Designing a nanobody against a Bradyrhizobium DUF2158 domain-containing protein

Target sequence: MDLKAGDVVMLKSGGQPLTVAEVKDNEVLCLWMGMEGELFRQTLPLAVLVQVEEDDEDDEDEDDDEE

Starting nanobody, numbered sequentially along the chain: QVQLQESGGGLVQAGGSLRLSCAASGTTSIPLYTGWYRQAPGKQREWVAGILSNGITEYADFVKGRFTISRDNAKNTVFLQMNSLKPEDTAVYYCNRFDRDLNEEDQPWGKGTQVTVSS

In silico complex, binder last:
Amino acid sequence: MDLKAGDVVMLKSGGQPLTVAEVKDNEVLCLWMGMEGELFRQTLPLAVLVQVEEDDEDDEDEDDDEE
Amino acid sequence: QVQLQESGGGLVQAGGSLRLSCAASGTTSIPLYTGWYRQAPGKQREWVAGILSNGITEYADFVKGRFTISRDNAKNTVFLQMNSLKPEDTAVYYCNRFDRDLNEEDQPWGKGTQVTVSS
């Protein structure tokens, strides 16, 4: 798993997405927004993170066109 | 305010075992992540093991097979069972937690618990 600043990750347990600010060896500085718009930051070990990928295209169902 | 207290360290001979405890006070919630870290004098702090709120555990390569992290939710406590200890495991051991809505600057490291492994 190759992470860079701007990538999105989450804990392997799921939950809120976190934005990568910095990667240093096996630690990742993560950012997220609090409920009042505050920026929070914490460093987490890489081993507990998974990358969130946006491979889902919105090429979905066009079923609304049934006329 | 959440406080973490490490305990269970001590002096043990090589090959011995110790069980460390990380007790949380000031909260009844289970954190998203709790991790154990260690720091020997003159060295950088290094990650040892972690446990997630759903029970997933992860270990650093140098301790796999020797250490086991676990959690007792009724006591709001995370443990690190250390077996087959080696002199190079000598360090101060710290725990830390990740929970939403708390910056790392507001979670100062505690005093830790000293583990000393003699040959």
């Amino acid at each position: 798993m190759d992470l860079k600043a701007g990538d999105v990750v989450m804990l392997k347990s799921g939950g809120q997405p976190l934005t990568v600010a910095e990667v240093k060896d096996n630690e990742v500085l993560c950012l997220w927004m609090g409920m009042e718009g505050e920026l929070f930051r914490q460093t987490l070990p890489l081993a507990v993170l998974v990358q969130v990928e946006e491979d889902d295209e919105d090429d979905e169902d066009e079923d609304d066109d049934e006329e | 305010q959440v406080q973490l207290q490490e305990s269970g360290g001590g002096l043990v001979q090589a090959g011995g075992s110790l069980r460390l405890s990380c007790a949380a006070s000031g909260t009844t919630s289970i954190p998203l992540y709790t991790g154990w870290y260690r720091q020997a004098p003159g060295k950088q702090r290094e990650w040892v093991a972690g446990i997630l709120s759903n029970g997933i555990t992860e270990y650093a390569d140098f301790v796999k097979g020797r250490f086991t992290i676990s959690r007792d939710n009724a006591k709001n406590t995370v443990f690190l069972q250390m077996n087959s200890l080696k002199p190079e495991d000598t360090a101060v051991y710290y725990c830390n937690r990740f929970d939403r809505d708390l910056n790392e600057e507001d979670q100062p490291w505690g005093k830790g618990t000293q583990v000393t492994v003699s040959s």

All structures and outcomes here are computed predictions, untested by experiment.

1. Q: What happens with F98→L and E104→M in the nanobody's CDR3? A: The pair is predicted to be tolerated, without benefit, so the parent sequence stays. Leucine keeps the ring's contacts with target W32, Q42 and L44 but misses L11 and L18. M104 loses the hydrogen bonds to target R41 and T43. The contacts do not explain why these losses cost so little.

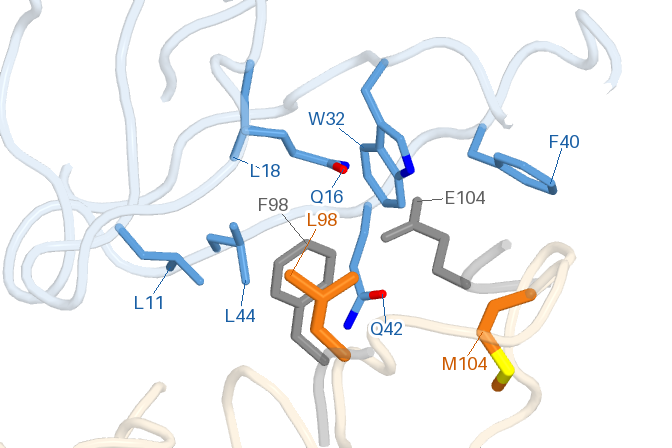
F98→L and E104→M near target L11, W32, F40 and Q42, with old side chains gray, new ones orange and target residues blue. In every panel, a dashed line is a polar contact in that particular model; the text follows the consensus of the predictions, so the two can differ.

2. Q: How does L52→N in CDR2 fare with R100→Y in CDR3? A: This mutant is expected to be a weaker binder and is dropped. Y100 hydrogen-bonds to target Q16 and W32, which arginine only grazes. N52 bonds to target S13 but gives up leucine's contacts with K12 and V48. The lost nonpolar packing may outweigh the new bonds.

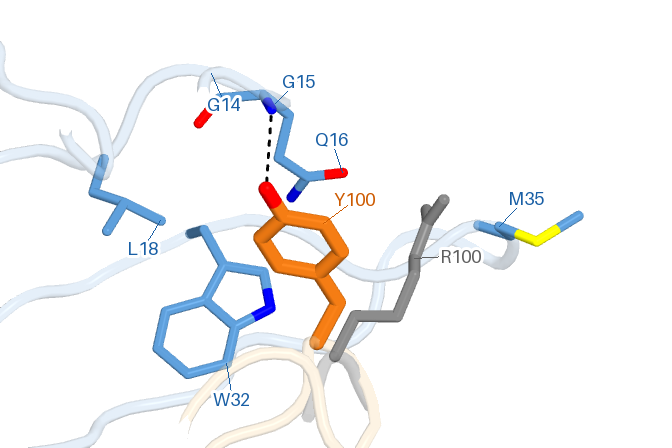
R100→Y beside target Q16, L18, W32 and M35.

3. Q: What about Y33→W in CDR1 with L52→V? A: The pair is predicted to be very damaging. In the parent sequence, Y33 lies against target L44, P45 and V48, and L52 also meets V48. The mutant cannot be placed reliably, so a poor fit of the larger ring or shorter valine is only a guess.

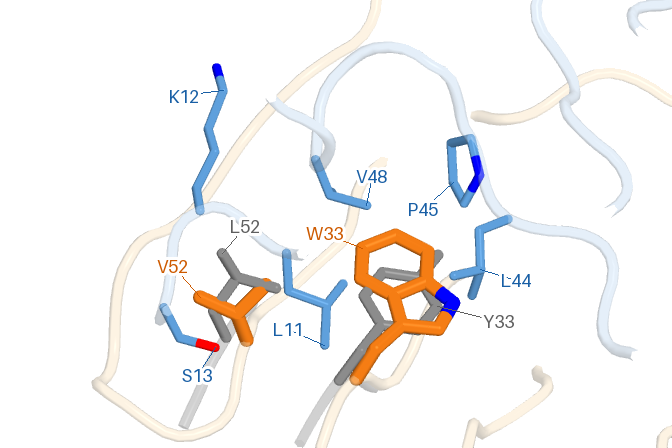
Y33→W and L52→V near target K12, L44, P45 and V48.

4. Q: Suppose L52→N comes with D101→G and N103→Y in CDR3? A: A much weaker binder is expected. Besides replacing the leucine, this alters two residues that rest on target F40, one of them also bonded to the R41 backbone. No dependable complex emerges, and the blame cannot be divided.

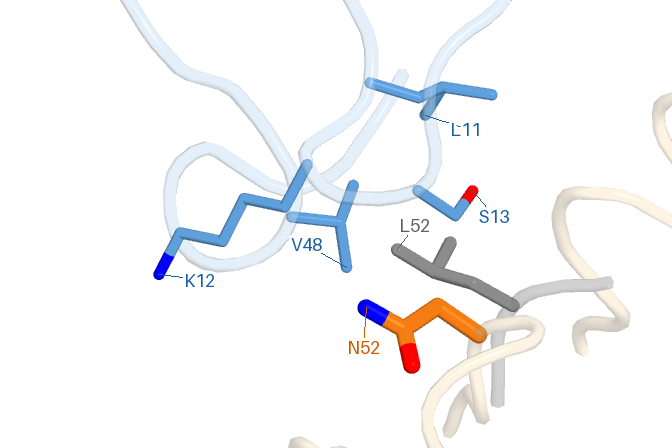
L52→N among target L11, K12, S13 and V48.

5. Q: What follows from E58→G in CDR2 with R100→Y? A: The combination is predicted to be severely harmful. Binder E58 forms a salt bridge with target K12 and touches A47 and V48. Glycine has no side chain for either job, a plausible cause, though the mutant's binding geometry is uncertain.

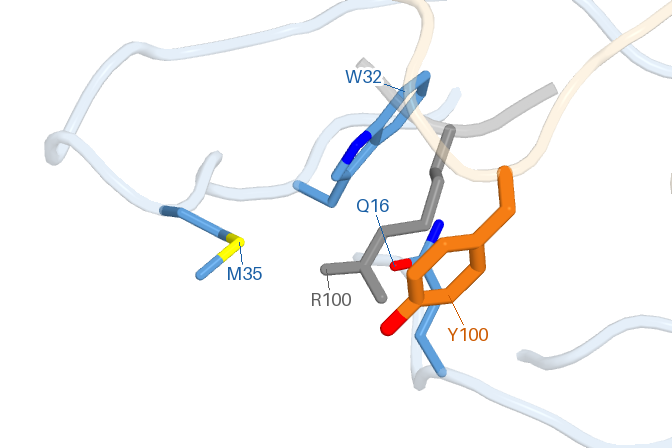
R100→Y, overlaid on the parent's pose, near target Q16, W32 and M35.

6. Q: And if CDR3 takes two glutamates, R100→E and D101→E? A: They are predicted to be harmless but no improvement, and are not kept. The backbone of E100 bonds to target W32, while E101 loosens the contact with target F40. Position 100 apparently does not need its positive charge.

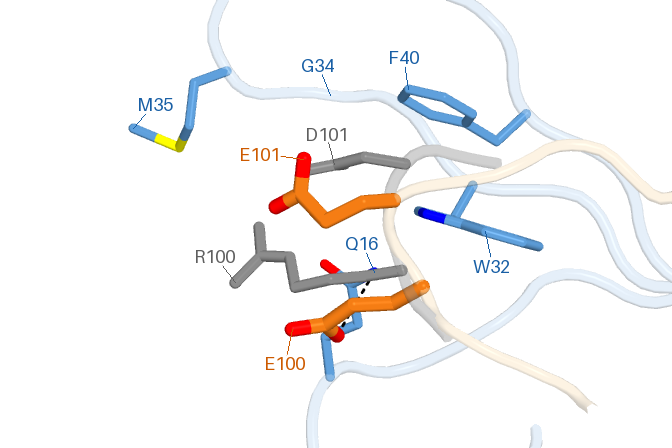
R100→E and D101→E near target Q16, W32 and F40.

7. Q: What do E58→Q and R100→M do together? A: They are predicted to be highly damaging, leaving no trustworthy bound arrangement. Glutamine has nearly glutamate's shape but no charge to pair with target K12. That suggests the salt bridge matters, although the methionine's part is not isolated.

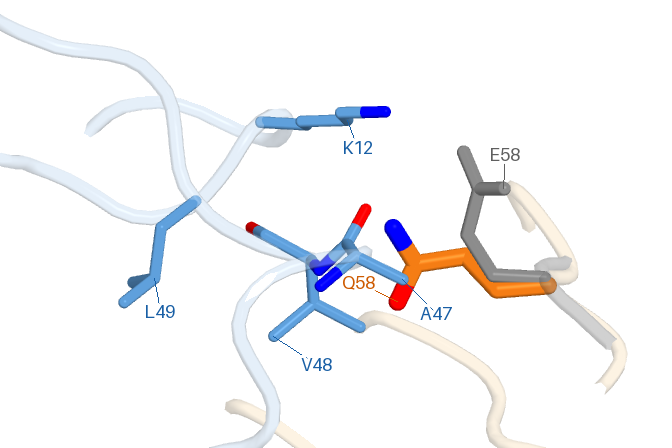
E58→Q, overlaid on the parent's pose, beside target K12, A47 and V48.

8. Q: How do L102→V and N103→Y in CDR3 turn out? A: They are predicted to be advantageous, and this mutant becomes the parent sequence. Y103 lies against target E38 and F40, whereas asparagine touches F40 and bonds to the R41 backbone. Position 102 loses its backbone bond to target Q42, and binder E104 loses bonds to the target backbone too. Aromatic packing around F40 may more than repay these losses.

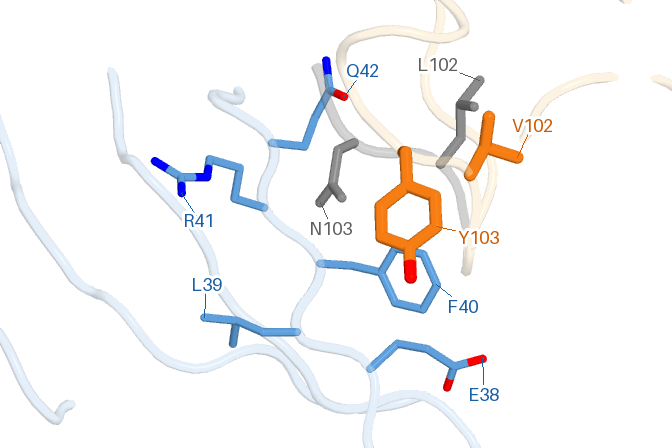
L102→V and N103→Y along target E38, F40, R41 and Q42.

9. Q: On this parent sequence, what comes of L52→N with D101→G? A: The mutant is expected to be a far weaker binder. The substitutions remove the leucine beside target K12, S13 and V48, and an aspartate that now bonds to target W32 and touches F40. Glycine might also loosen the loop, but no reliable complex is available to check.

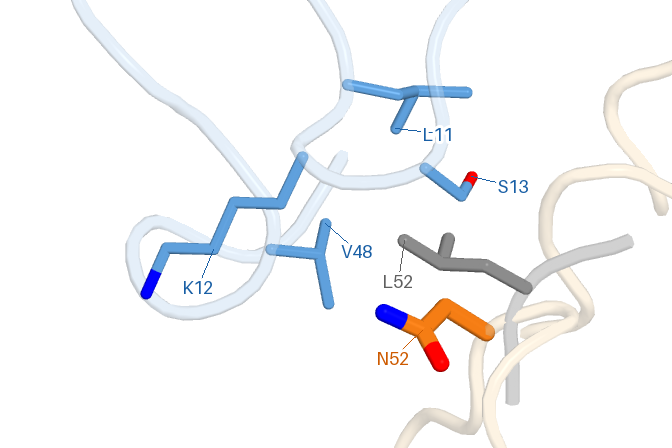
L52→N beside target L11, K12, S13 and V48.

10. Q: What if each CDR changes, with Y33→F, L52→F and D101→S? A: The trio is predicted to be very harmful. F52 adds target L11 to leucine's contacts, but F33 loses target L44, and S101 holds neither W32 nor F40. Binder I56 and E58 also lose contact with target K12 and A47, respectively, so the bulkier residue 52 may displace its neighbours.

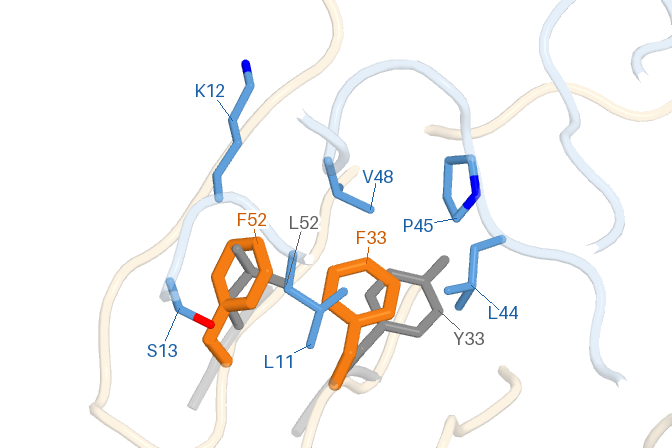
L52→F and Y33→F near target L11, K12, P45 and V48.

11. Q: Where do S53→Y in CDR2 and D101→F lead? A: To a design expected to be a weaker binder. Neither ring finds a lasting partner. Serine only brushes target S13, so the likelier cost is losing aspartate's bond to target W32 and its contact with F40.

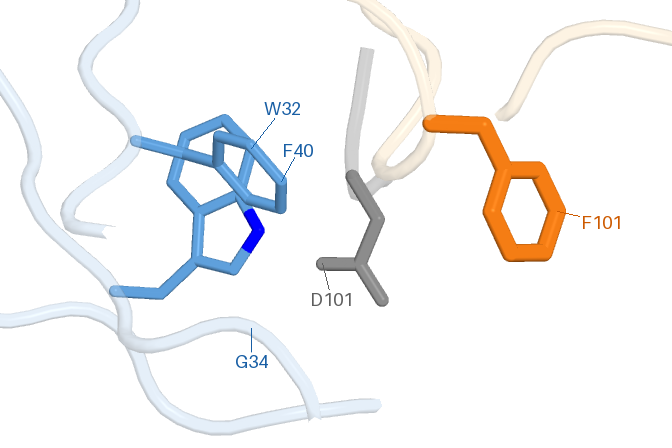
D101→F near target W32, G34 and F40.

12. Q: What is the effect of E58→D, R100→M and V102→L? A: It is predicted to be strongly damaging. D58 keeps the salt bridge to target K12 but, being shorter, misses V48. M100 extends arginine's contact with target Q16 to L18 and W32, while residue 102 still skims F40. Binder D101 loses its hold on target W32 and F40. Either the loss at 58 or that at 101 could be responsible.

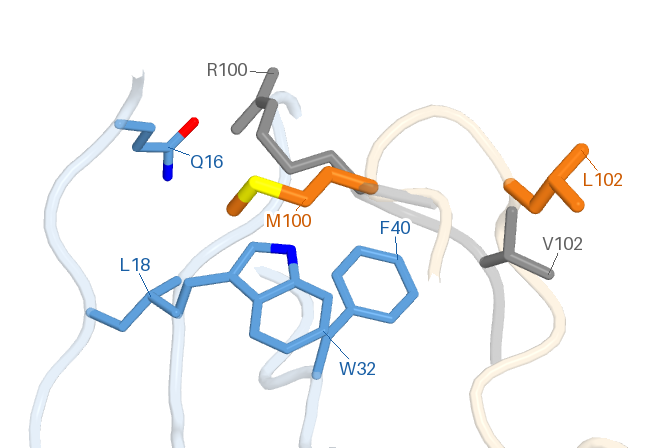
R100→M and V102→L near target Q16, L18, W32 and F40.

13. Q: How does CDR1 respond to S29→D and Y33→L? A: The pair is predicted to be helpful, and both enter the parent sequence. Residue 29 has no stable target contact before or after. L33 keeps target V48 but gives up L44 and P45. Elsewhere, binder R100 gains target W32 and binder E104 regains target Q42, while Y103 leaves target E38. The smaller side chain may let the nanobody settle differently, but the contacts give no clear explanation.

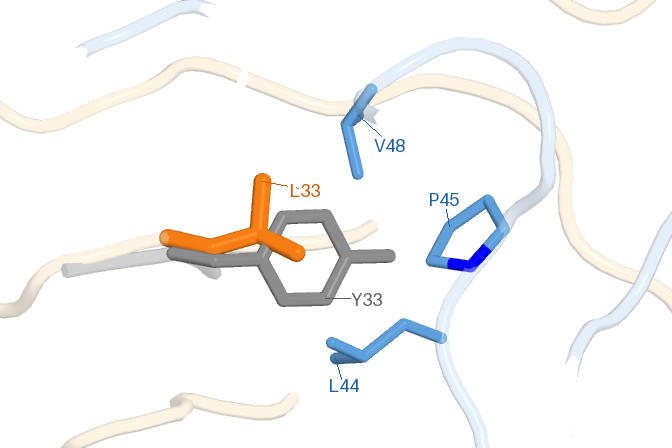
Y33→L beside target L44, P45 and V48.

14. Q: What about L32→F in CDR1 with F98→D? A: A much weaker binder is expected, with no convincing placement on the target. In the parent sequence, L32 touches target L11, and F98 covers target W32, Q42 and L44. Burying a charge on this largely nonpolar surface is probably costly, though the larger residue 32 could contribute.

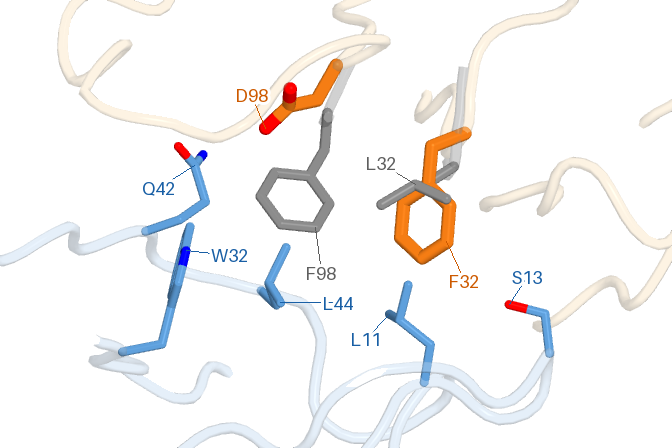
F98→D and L32→F, overlaid on the parent's pose, near target L11, W32, Q42 and L44.

15. Q: Suppose CDR3 takes R100→M, D101→W and V102→L? A: The set is predicted to be advantageous and is carried forward. M100 keeps the contacts with target Q16 and W32 and adds a backbone bond to W32. W101 trades aspartate's hydrogen bond for contact across target Q16, W32 and F40, while residue 102 remains peripheral. A broad indole plausibly suits this aromatic patch. Since mutant 12 shares R100→M and V102→L, suspicion there shifts toward E58→D.

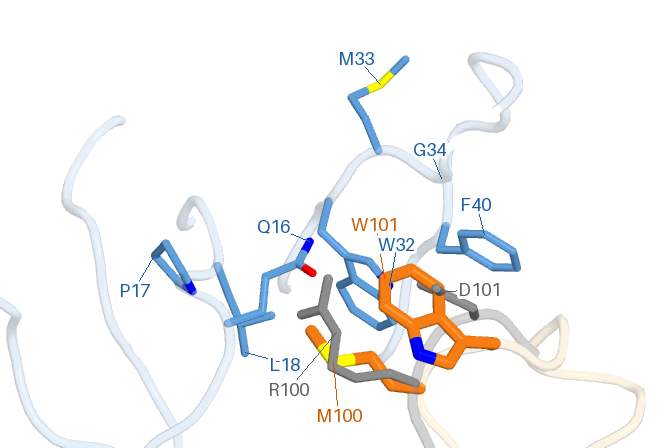
R100→M and D101→W near target Q16, L18, W32 and F40.

16. Q: What results from E58→L with Q107→D in CDR3? A: The pair is predicted to be very harmful. L58 touches target K12 and V48 but cannot form the salt bridge and loses A47. Binder L52 and W101 also slip from target V48 and F40, respectively. Residue 107 loses only a faint contact with target Q42, making position 58 the likelier cause.

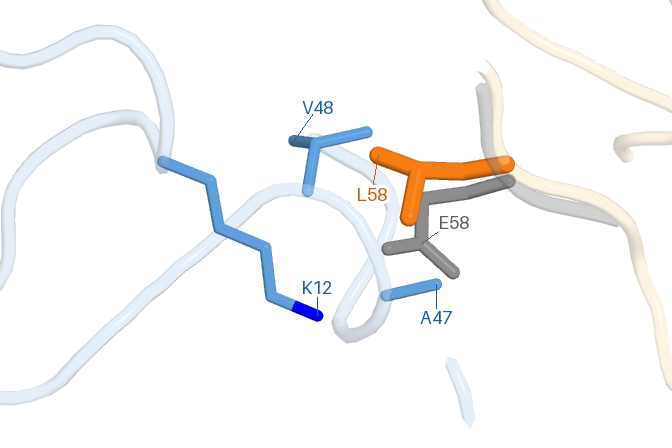
E58→L beside target K12, A47 and V48.

17. Q: How does I56→D in CDR2 combine with M100→Y and E104→W? A: The mutant is expected to be a far weaker binder. Y100 adds target L18 and a bond to the Q16 backbone, and residue 104 stays marginal. However, D56 loses isoleucine's contact with target K12 without forming a salt bridge, and binder L52 leaves K12 and V48. Disrupted CDR2 packing may be the main cost.

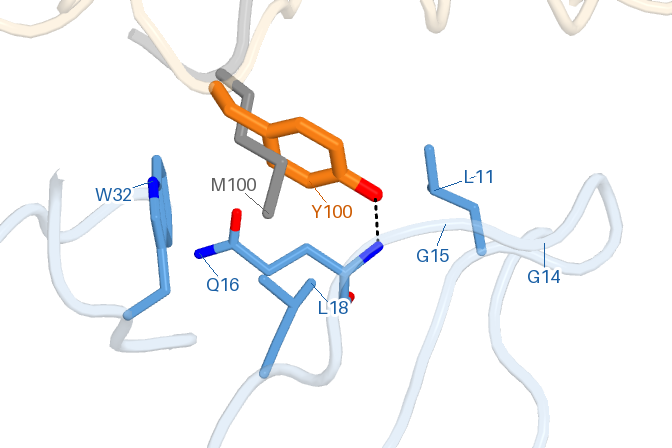
M100→Y among target L11, Q16, L18 and W32.

18. Q: What happens with E58→A, M100→Y and W101→G? A: They are predicted to be severely damaging, and the parent sequence stands. Alanine cannot pair with target K12, and glycine removes the ring spanning target Q16, W32 and F40. Both losses probably matter, though the modelled complex is too uncertain to show it.

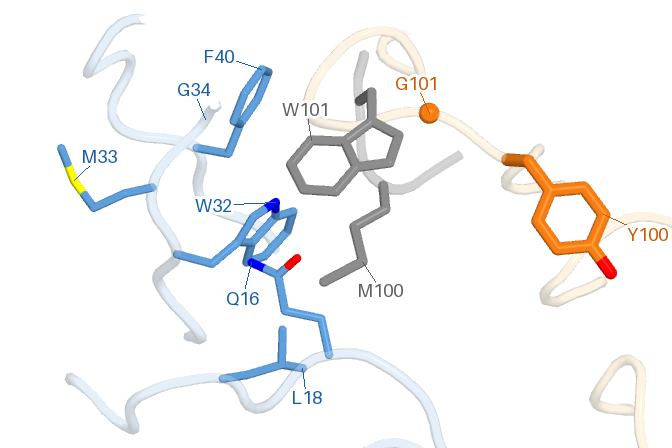
M100→Y and W101→G, overlaid on the parent's pose, near target Q16, W32 and F40.

The best design is mutant 15, expected to be a much stronger binder than the start. It carries S29→D, Y33→L, R100→M, D101→W and N103→Y, with position 102 back to leucine.

Final sequence: QVQLQESGGGLVQAGGSLRLSCAASGTTDIPLLTGWYRQAPGKQREWVAGILSNGITEYADFVKGRFTISRDNAKNTVFLQMNSLKPEDTAVYYCNRFDMWLYEEDQPWGKGTQVTVSS

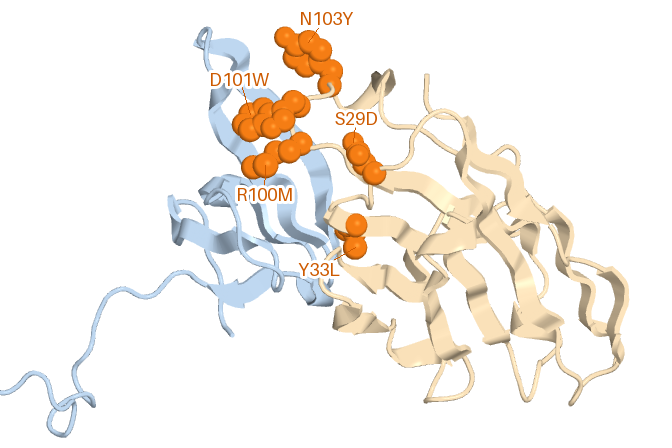
The final complex, with the target pale blue, the nanobody pale orange and side chains that differ from the start as orange spheres.

What does this target want from a binder? Around target K12, A47 and V48, the predictions favor a glutamate at binder position 58, apparently for both charge and reach, supported by nonpolar L52 and I56. Every mutant altering one of these fares worse, although each carries other substitutions too. Nearby, framework W47 covers target P45 and A47, and leucine suffices at binder position 33.

Across target L11, Q16, W32, F40 and L44, the predictions favor hydrophobic and aromatic CDR3 side chains: phenylalanine at 98, where leucine is tolerated, methionine at the more permissive 100, tryptophan at 101 and tyrosine at 103. They argue against aspartate at 98 or 56, and against glycine, serine or phenylalanine at 101, at least in the combinations tried. Hydrogen bonds to the target strand from R41 to T43 appear expendable, while new contacts elsewhere do not rescue designs that replace L52, I56 or E58.